# Mutating an antibody Fv against ribosomal protein eL27

The target is large ribosomal subunit protein eL27, from Amniota: MGKFMKPGKVVLVLAGRYSGRKAVIVKNIDDGTSDRPYSHALVAGIDRYPRKVTAAMGKKKIAKRSKIKSFVKVYNYNHLMPTRYSVDIPLDKTVVNKDVFRDPALKRKARREAKVKFEEKYKTGKNKWFFQKLRF

The starting Fv, numbered sequentially along each chain: VH: QVQLQQSGSEMARPGASVKLPCKASGDTSTILLIHWVKQRHGHGPEWIGNILSLDGVSNYAEKFKNKVTLTVDRSSRTVYMHLSRLTSEDSAVYYCTRREFKTTLFYWGQGTSLTVSS VL: DILMTQTPLSLPVSLGDQASISCRSSQNLVDDDGQTFLEWYLQRPGQSPKLLIYKASNRFSGVPDRFSGSGSGTDFTLKISRVEAEDLGIYYCFQYFLRPYTFGGGTKLEIK

This is the structural model for those sequences.
Amino acid sequence: MGKFMKPGKVVLVLAGRYSGRKAVIVKNIDDGTSDRPYSHALVAGIDRYPRKVTAAMGKKKIAKRSKIKSFVKVYNYNHLMPTRYSVDIPLDKTVVNKDVFRDPALKRKARREAKVKFEEKYKTGKNKWFFQKLRF
Amino acid sequence: QVQLQQSGSEMARPGASVKLPCKASGDTSTILLIHWVKQRHGHGPEWIGNILSLDGVSNYAEKFKNKVTLTVDRSSRTVYMHLSRLTSEDSAVYYCTRREFKTTLFYWGQGTSLTVSS
Amino acid sequence: DILMTQTPLSLPVSLGDQASISCRSSQNLVDDDGQTFLEWYLQRPGQSPKLLIYKASNRFSGVPDRFSGSGSGTDFTLKISRVEAEDLGIYYCFQYFLRPYTFGGGTKLEIK
């Protein structure tokens, strides 16, 4: 259980606003905290997935279709479903951490960091499964 | 419309093992999160665990961790629940359910009635 | 484990009566976003359970408006404004806030 919830692990969100979305574990907290006395994790995920692009498209159209809307959120483990997939997307932990939820400006910066790093990874063509919207 | 097909009845002897199928109909490209629920006669339901069809990753209630193994055959879109070292306490109806990601535990199979007797 | 306690265990009614079923959880079922992880199910004889109410108060698609759910935190109520014959059976509350997910012991709604 905690073995699957390590930084870089891809998870499915099972409940709430982002149910059905994929996210990556940023920080796992297997033993809980005083304010959340259960296993939980900070995740960064994809709210709006990028659209498919082809080599025939112009650079402007490719850039527009490659945009990602991200989210950051803390979930208890029971609302995350681990997958076999992992991604190597280096998020700056001084920007993306649990403290950002105290301040809307910090939360916006954290979402932007995730967005930028996800878009950079998407453009490499790697980890295609992470960037594809799932059917349920 | 029924989307989950289960066997109706299964019989087994104490000490044996059994493998209960749950077959999903519909689009083969869809990802399934299948939950299993045990209900003994005259008792309320108990959640056993779940399995993701994508990769077979499973979670179990601690009570069932050494009794139950969940597997998936993606080509046939069938989830299996394997029960081992059967006793009379394992006699129950076993439901599989498919969760919609906006709601929970909505699509229920008809249940498999397992009888364990000598 | 989160204990789910339902009252009453049996609720005899006449058709057309109002019915009220209580469910208490041993822990708060509301997350940081204000979402409540509580559902109500009806199990008619010989059938699998059917979802009535999700997130404590939202009727599932196709559920008649005579069913209403209320409550938050640890105390929850299901009300049926006018009981019909199709409403008879066993009602379960269900939490999915923490694993293992747990059901209440049930409330049997039956004719006097």

All structures and binding outcomes here are computed predictions, not measurements.

## The patches around target Met81 and Ser19

Does predicted binding improve with tyrosine in place of heavy-chain Leu52, leucine in place of heavy-chain Val57 and arginine in place of light-chain Asp32?

No, it is predicted to be far worse, and the starting design remains the template. Leu52 and Val57 rest against target Met81, where larger side chains may not fit. Asp32 forms a salt bridge with target Arg36, which arginine would probably repel. The candidate has no reliable pose to confirm either explanation.

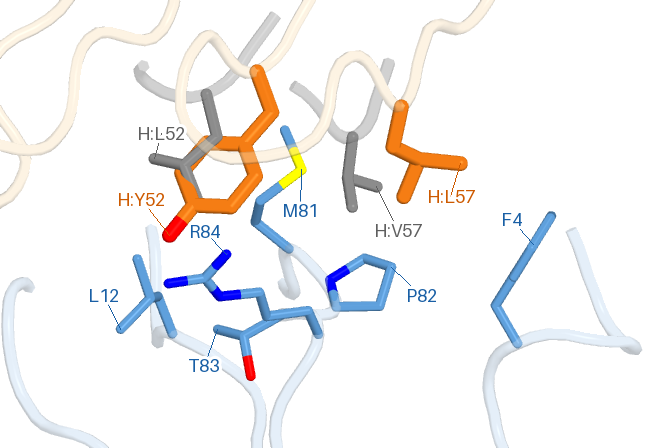
Tyrosine in place of heavy-chain Leu52 and leucine in place of Val57, with old side chains gray, new ones orange and target residues, including Leu12, Met81 and Pro82, blue. Each close-up shows one of several predicted models, with close polar atoms joined by dashes; the description keeps to bonds found in a majority of the models.

Is a candidate worth synthesizing with leucine in place of heavy-chain Ser58, isoleucine in place of heavy-chain Phe101 and tryptophan in place of light-chain Phe37?

No, it is expected to bind far worse. Phe101 lies against target Leu14, Ser19, Gly20 and Phe136, Phe37 covers target Ala15 and His79, and Ser58 only grazes target Met81. Reshaping two aromatic contacts may spoil the fit, but the candidate cannot be placed with confidence.

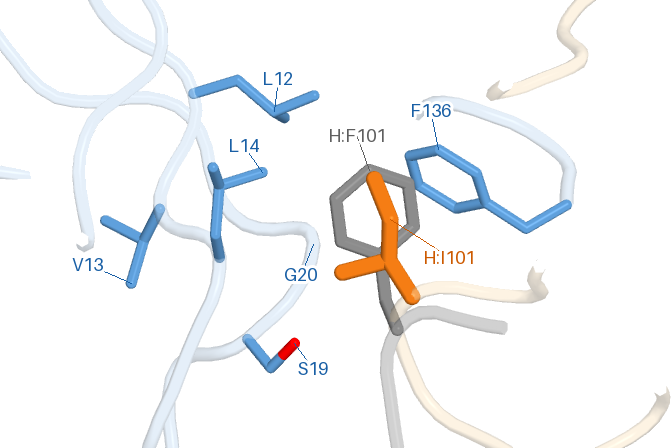
Isoleucine in place of heavy-chain Phe101, with target Leu14, Ser19, Gly20 and Phe136.

Is modelled binding tighter with asparagine in place of heavy-chain Ser58, tryptophan in place of heavy-chain Phe101 and leucine in place of light-chain Phe97?

No, it is predicted to be far weaker. Tryptophan may be too bulky beside target Ser19, and leucine removes the ring that Phe97 lays against target Tyr38. Without a dependable pose, the cause stays uncertain.

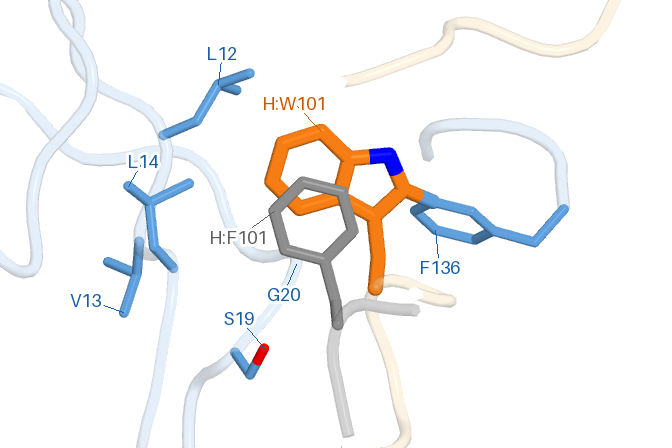
Tryptophan in place of heavy-chain Phe101, with target Leu14, Ser19, Gly20 and Phe136.

## The target's C-terminal tail

Does the Fv gain or lose predicted affinity with valine in place of heavy-chain Ile31 and asparagine in place of light-chain Tyr96?

It gains predicted affinity, and this candidate becomes the template. Valine keeps isoleucine's packing against target Leu134 and Phe136 and its backbone hydrogen bond to target Arg135. Asn96 only brushes target His79, to which Tyr96 made a backbone hydrogen bond. However, light-chain Phe97, Leu98 and Arg99 gain contacts with target His79, Asn78 and Tyr77, respectively. The loop may settle better, though neither mutation is tested alone.

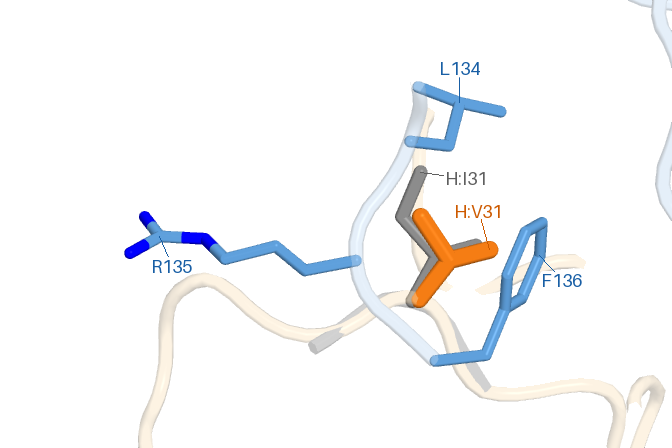
Valine in place of heavy-chain Ile31, with target Leu134, Arg135 and Phe136.

Does computed binding go up with tyrosine in place of heavy-chain Val31 and leucine in place of heavy-chain Val57?

No, it is predicted to fall sharply. Val31 fits against the target's tail and Val57 against target Met81, Pro82 and Thr83, so both sites may lack room for more bulk. As with the earlier Leu57 candidate, no reliable pose emerges, but other mutations accompany it both times.

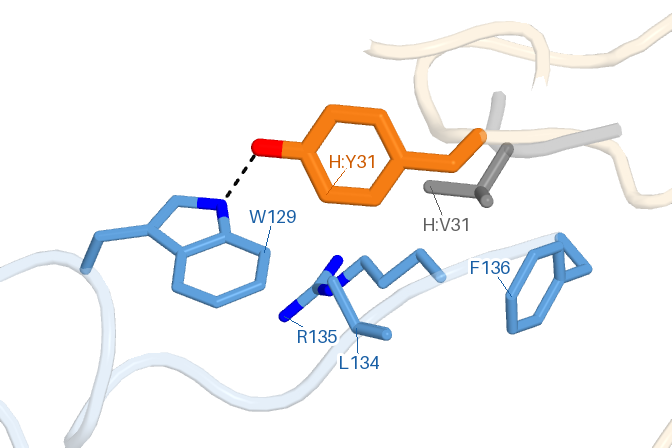
Tyrosine in place of heavy-chain Val31, with target Trp129, Leu134, Arg135 and Phe136.

## The CDR3 loops and their neighbours

For tighter predicted binding, is it worth making valine in place of heavy-chain Thr103, glutamate in place of light-chain Gln35 and phenylalanine in place of light-chain Arg99?

Yes, predicted binding improves, and all three mutations join the template. Light-chain Arg99 hydrogen-bonds to target Tyr77, Asn78 and Leu80, whereas phenylalanine packs against target Met1 and Asn78. Glu35 just reaches target Gly16, and position 103 has no lasting contact either way. Elsewhere, heavy-chain Arg99 gains contacts with target Ser19 and Phe136, while heavy-chain Phe101 loses its packing on target Leu14 and Gly20. Both light-chain mutations lower the net charge, which may suit a target rich in lysine and arginine.

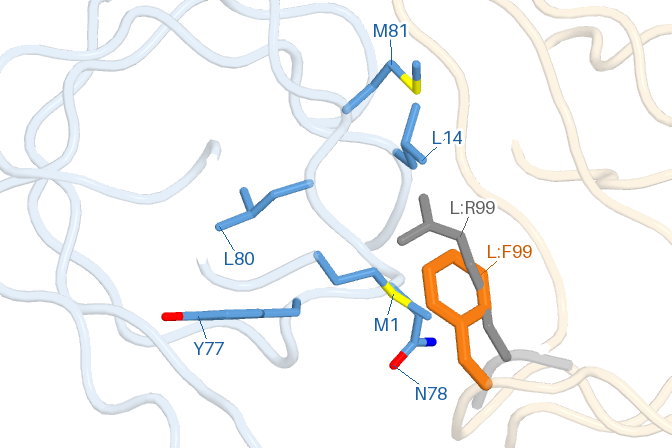
Phenylalanine in place of light-chain Arg99, with target Met1, Tyr77, Asn78 and Leu80.

Is the Fv expected to bind more tightly with threonine in place of Asp27, glutamate in place of Leu33 and leucine in place of Phe101, all in the heavy chain?

No, it is expected to bind less tightly than the template. Leu33 packs against target Leu14, Met81 and Phe136, a hydrophobic patch that glutamate hardly touches and probably suits poorly. Thr27 loses a faint contact with target Arg135, while Leu101 gains a backbone hydrogen bond to target Ser19 and packing on Phe136. The pose also shifts, and heavy-chain Val31 loses its backbone bond to the target's tail.

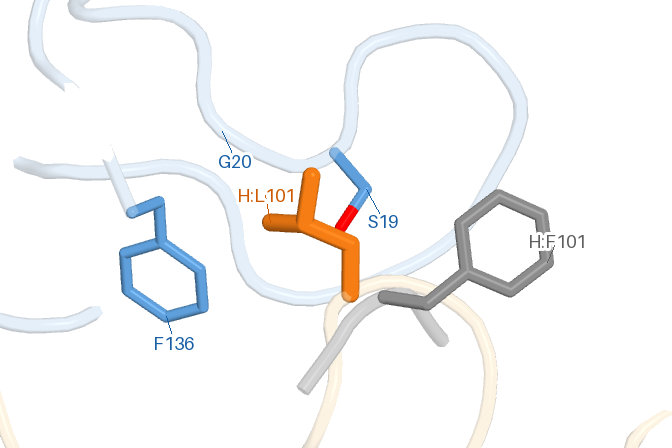
Leucine in place of heavy-chain Phe101, with target Ser19, Gly20 and Phe136.

Is modelled affinity gained or lost with phenylalanine in place of Leu32, glutamine in place of Arg99 and leucine in place of Phe101, all in the heavy chain?

Modelled affinity rises, making this the template. Gln99 trades arginine's contacts with target Ser19 and Phe136 for a hydrogen bond to the backbone of target Leu14. Leu101 packs against both vacated residues and makes a backbone hydrogen bond to Ser19, which Phe101 only grazed. Position 32 has no steady contact before or after, but nearby heavy-chain Ser29 and Thr30 now engage the target's tail. Since Leu101 also appears in the preceding candidate, the accompanying mutations probably account for the difference.

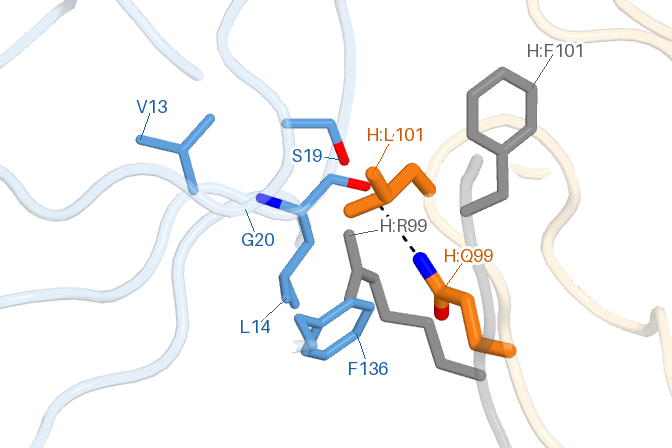
Glutamine in place of heavy-chain Arg99 and leucine in place of Phe101, with target Leu14, Ser19 and Phe136.

## The surface around target Tyr38 and Asn78

Does predicted binding improve with phenylalanine in place of Asn96, valine in place of Leu98 and isoleucine in place of Phe99, all in the light chain?

No, predicted binding is worse. Phe96 keeps the backbone hydrogen bond to target His79 that Asn96 makes in this template, and Ile99 still packs against target Asn78. The visible loss is at position 98: leucine rests on target Tyr38 and Asn76, which the shorter valine scarcely reaches.

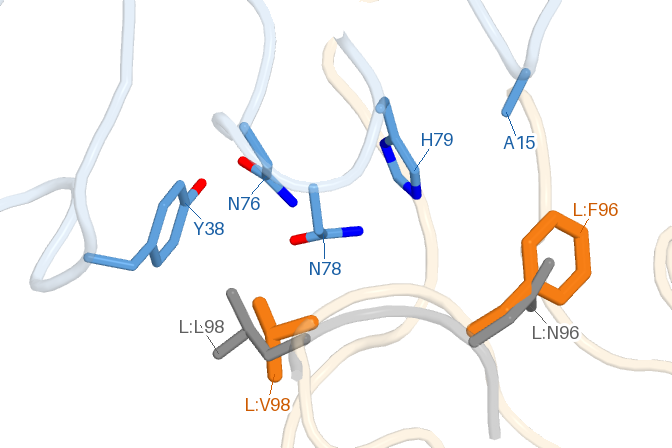
Valine in place of light-chain Leu98 and phenylalanine in place of Asn96, with target Tyr38, Asn76 and His79.

Is a candidate worth making with tryptophan in place of heavy-chain Leu54, serine in place of light-chain Asp33 and threonine in place of light-chain Phe97?

No, it is expected to bind far worse. In the template, Leu54 contacts target Thr83 and Trp129, Asp33 forms a salt bridge with target Lys73, and Phe97 lies against target Tyr38. All three interactions may suffer, but there is no trustworthy pose to inspect.

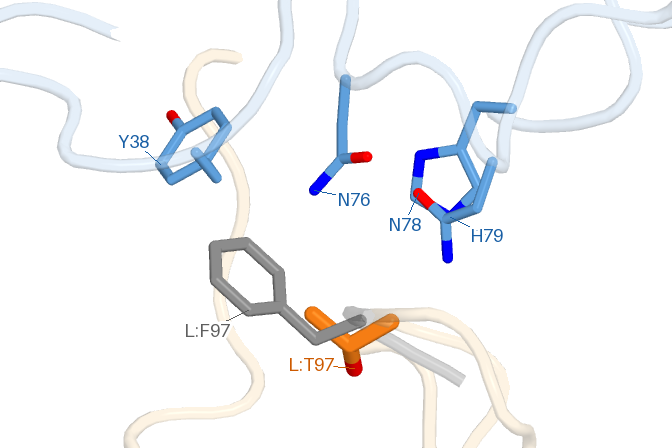
Threonine in place of light-chain Phe97, with target Tyr38, Asn76, Asn78 and His79.

Is computed binding tighter with phenylalanine in place of heavy-chain Leu101 and valine in place of light-chain Leu98?

No, it is predicted to be far weaker. Phe101 keeps the backbone hydrogen bond to target Ser19 but packs against target Gly20 instead of Ser19 and Phe136. Val98 loses target Tyr38. Poorer packing in both chains may explain the large drop.

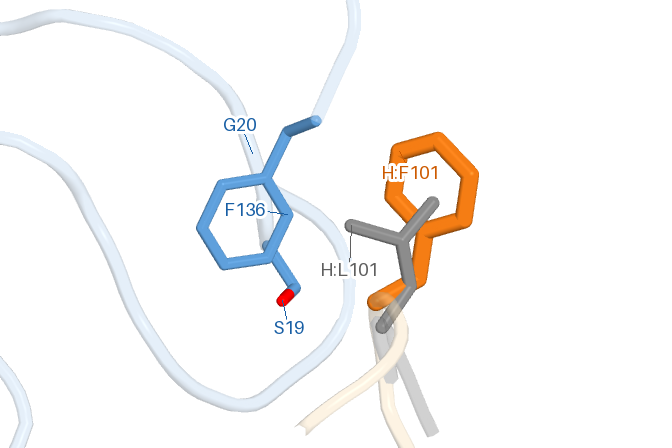
Phenylalanine in place of heavy-chain Leu101, with target Ser19, Gly20 and Phe136.

Does predicted affinity rise or fall with valine in place of light-chain Leu98 and leucine in place of light-chain Phe99?

Predicted affinity falls steeply. Val98 again misses target Tyr38. Leu99 still packs against target Asn78, but light-chain Tyr101 loses a hydrogen bond to that residue. Every Val98 candidate fares worse, suggesting that leucine's reach matters, although valine is never tested alone.

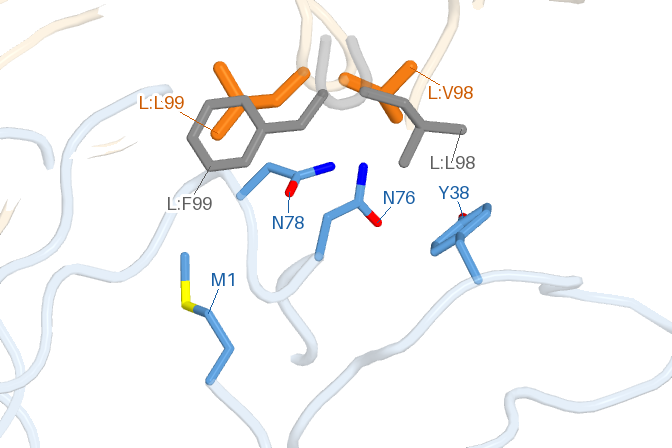
Valine in place of light-chain Leu98 and leucine in place of Phe99, with target Met1, Tyr38, Asn76 and Asn78.

## Around target Arg135 and Arg84

Does modelled binding go up with tyrosine in place of heavy-chain Ser29 and serine in place of light-chain Asn96?

No, it is predicted to stay about the same, so the template is kept. Tyr29 retains serine's contact with target Phe136 and adds packing on Arg135, but heavy-chain Thr30 and Val31 lose their hydrogen bonds to that arginine's backbone. These effects may cancel. Ser96 preserves the backbone bond to target His79.

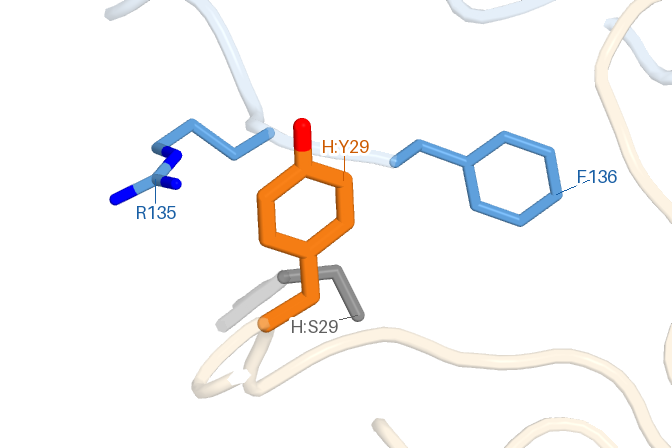
Tyrosine in place of heavy-chain Ser29, with target Arg135 and Phe136.

Is synthesis worthwhile with aspartate in place of Thr30, leucine in place of Asn50 and phenylalanine in place of Asp55, all in the heavy chain?

No, this candidate is expected to bind worse. Asp30 adds a salt bridge to target Arg135, and position 50 only skims target Met81 either way. Phe55 packs against target Thr83, Arg84 and Tyr85 but gives up aspartate's salt bridge and hydrogen bond to Arg84, while heavy-chain Leu54 and Val57 lose some packing. Those losses plausibly outweigh the gains.

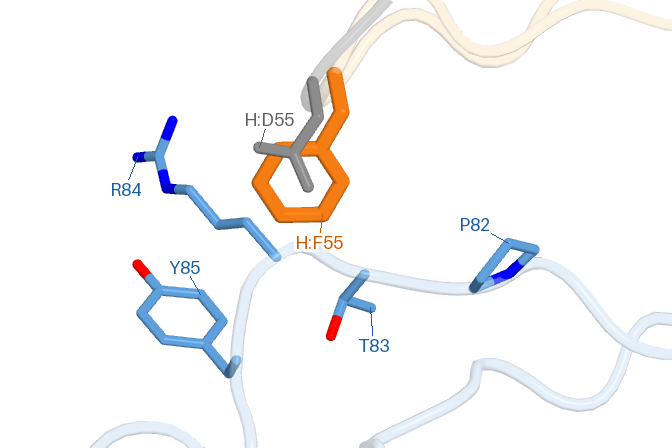
Phenylalanine in place of heavy-chain Asp55, with target Thr83, Arg84 and Tyr85.

## The whole interface

The best design is the last template, predicted to bind far better than the start: VH: QVQLQQSGSEMARPGASVKLPCKASGDTSTVFLIHWVKQRHGHGPEWIGNILSLDGVSNYAEKFKNKVTLTVDRSSRTVYMHLSRLTSEDSAVYYCTRQELKVTLFYWGQGTSLTVSS VL: DILMTQTPLSLPVSLGDQASISCRSSQNLVDDDGETFLEWYLQRPGQSPKLLIYKASNRFSGVPDRFSGSGSGTDFTLKISRVEAEDLGIYYCFQNFLFPYTFGGGTKLEIK

It carries forward heavy-chain Val31, Phe32, Gln99, Leu101 and Val103, and light-chain Glu35, Asn96 and Phe99.

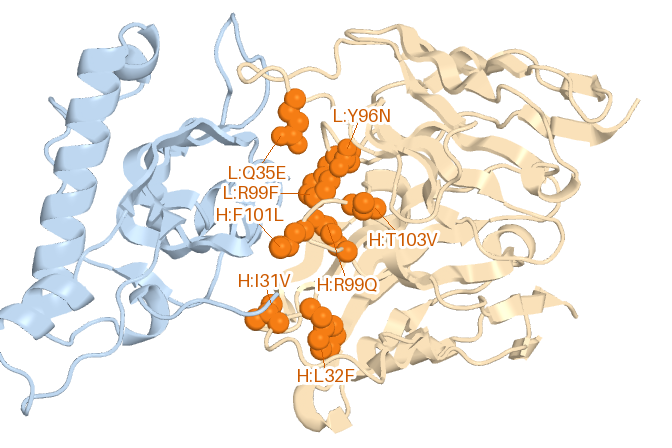
The final complex, with the target pale blue, the binder pale orange and side chains that differ from the start as orange spheres.

The predictions favor moderately sized hydrophobic side chains across the heavy chain: Val31, Leu33 and Leu101 around target Phe136, and Leu52, Leu54 and Val57 along target Met81 to Thr83. The best design also has neutral heavy-chain Gln99 bonding to the backbone of target Leu14. In the light chain, they favor aromatic Phe97 and the reach of Leu98 against target Tyr38, with Phe99 against target Asn78. They also favor keeping aspartates opposite the target's basic residues: heavy-chain Asp55 at Arg84, and light-chain Asp32 and Asp33 at Arg36 and Lys73.

The predictions argue against removing those salt bridges, charging heavy-chain position 33, shrinking light-chain positions 97 and 98, or enlarging heavy-chain positions 31, 52, 54 and 57. Because every candidate combines mutations, each preference at a single position remains an inference.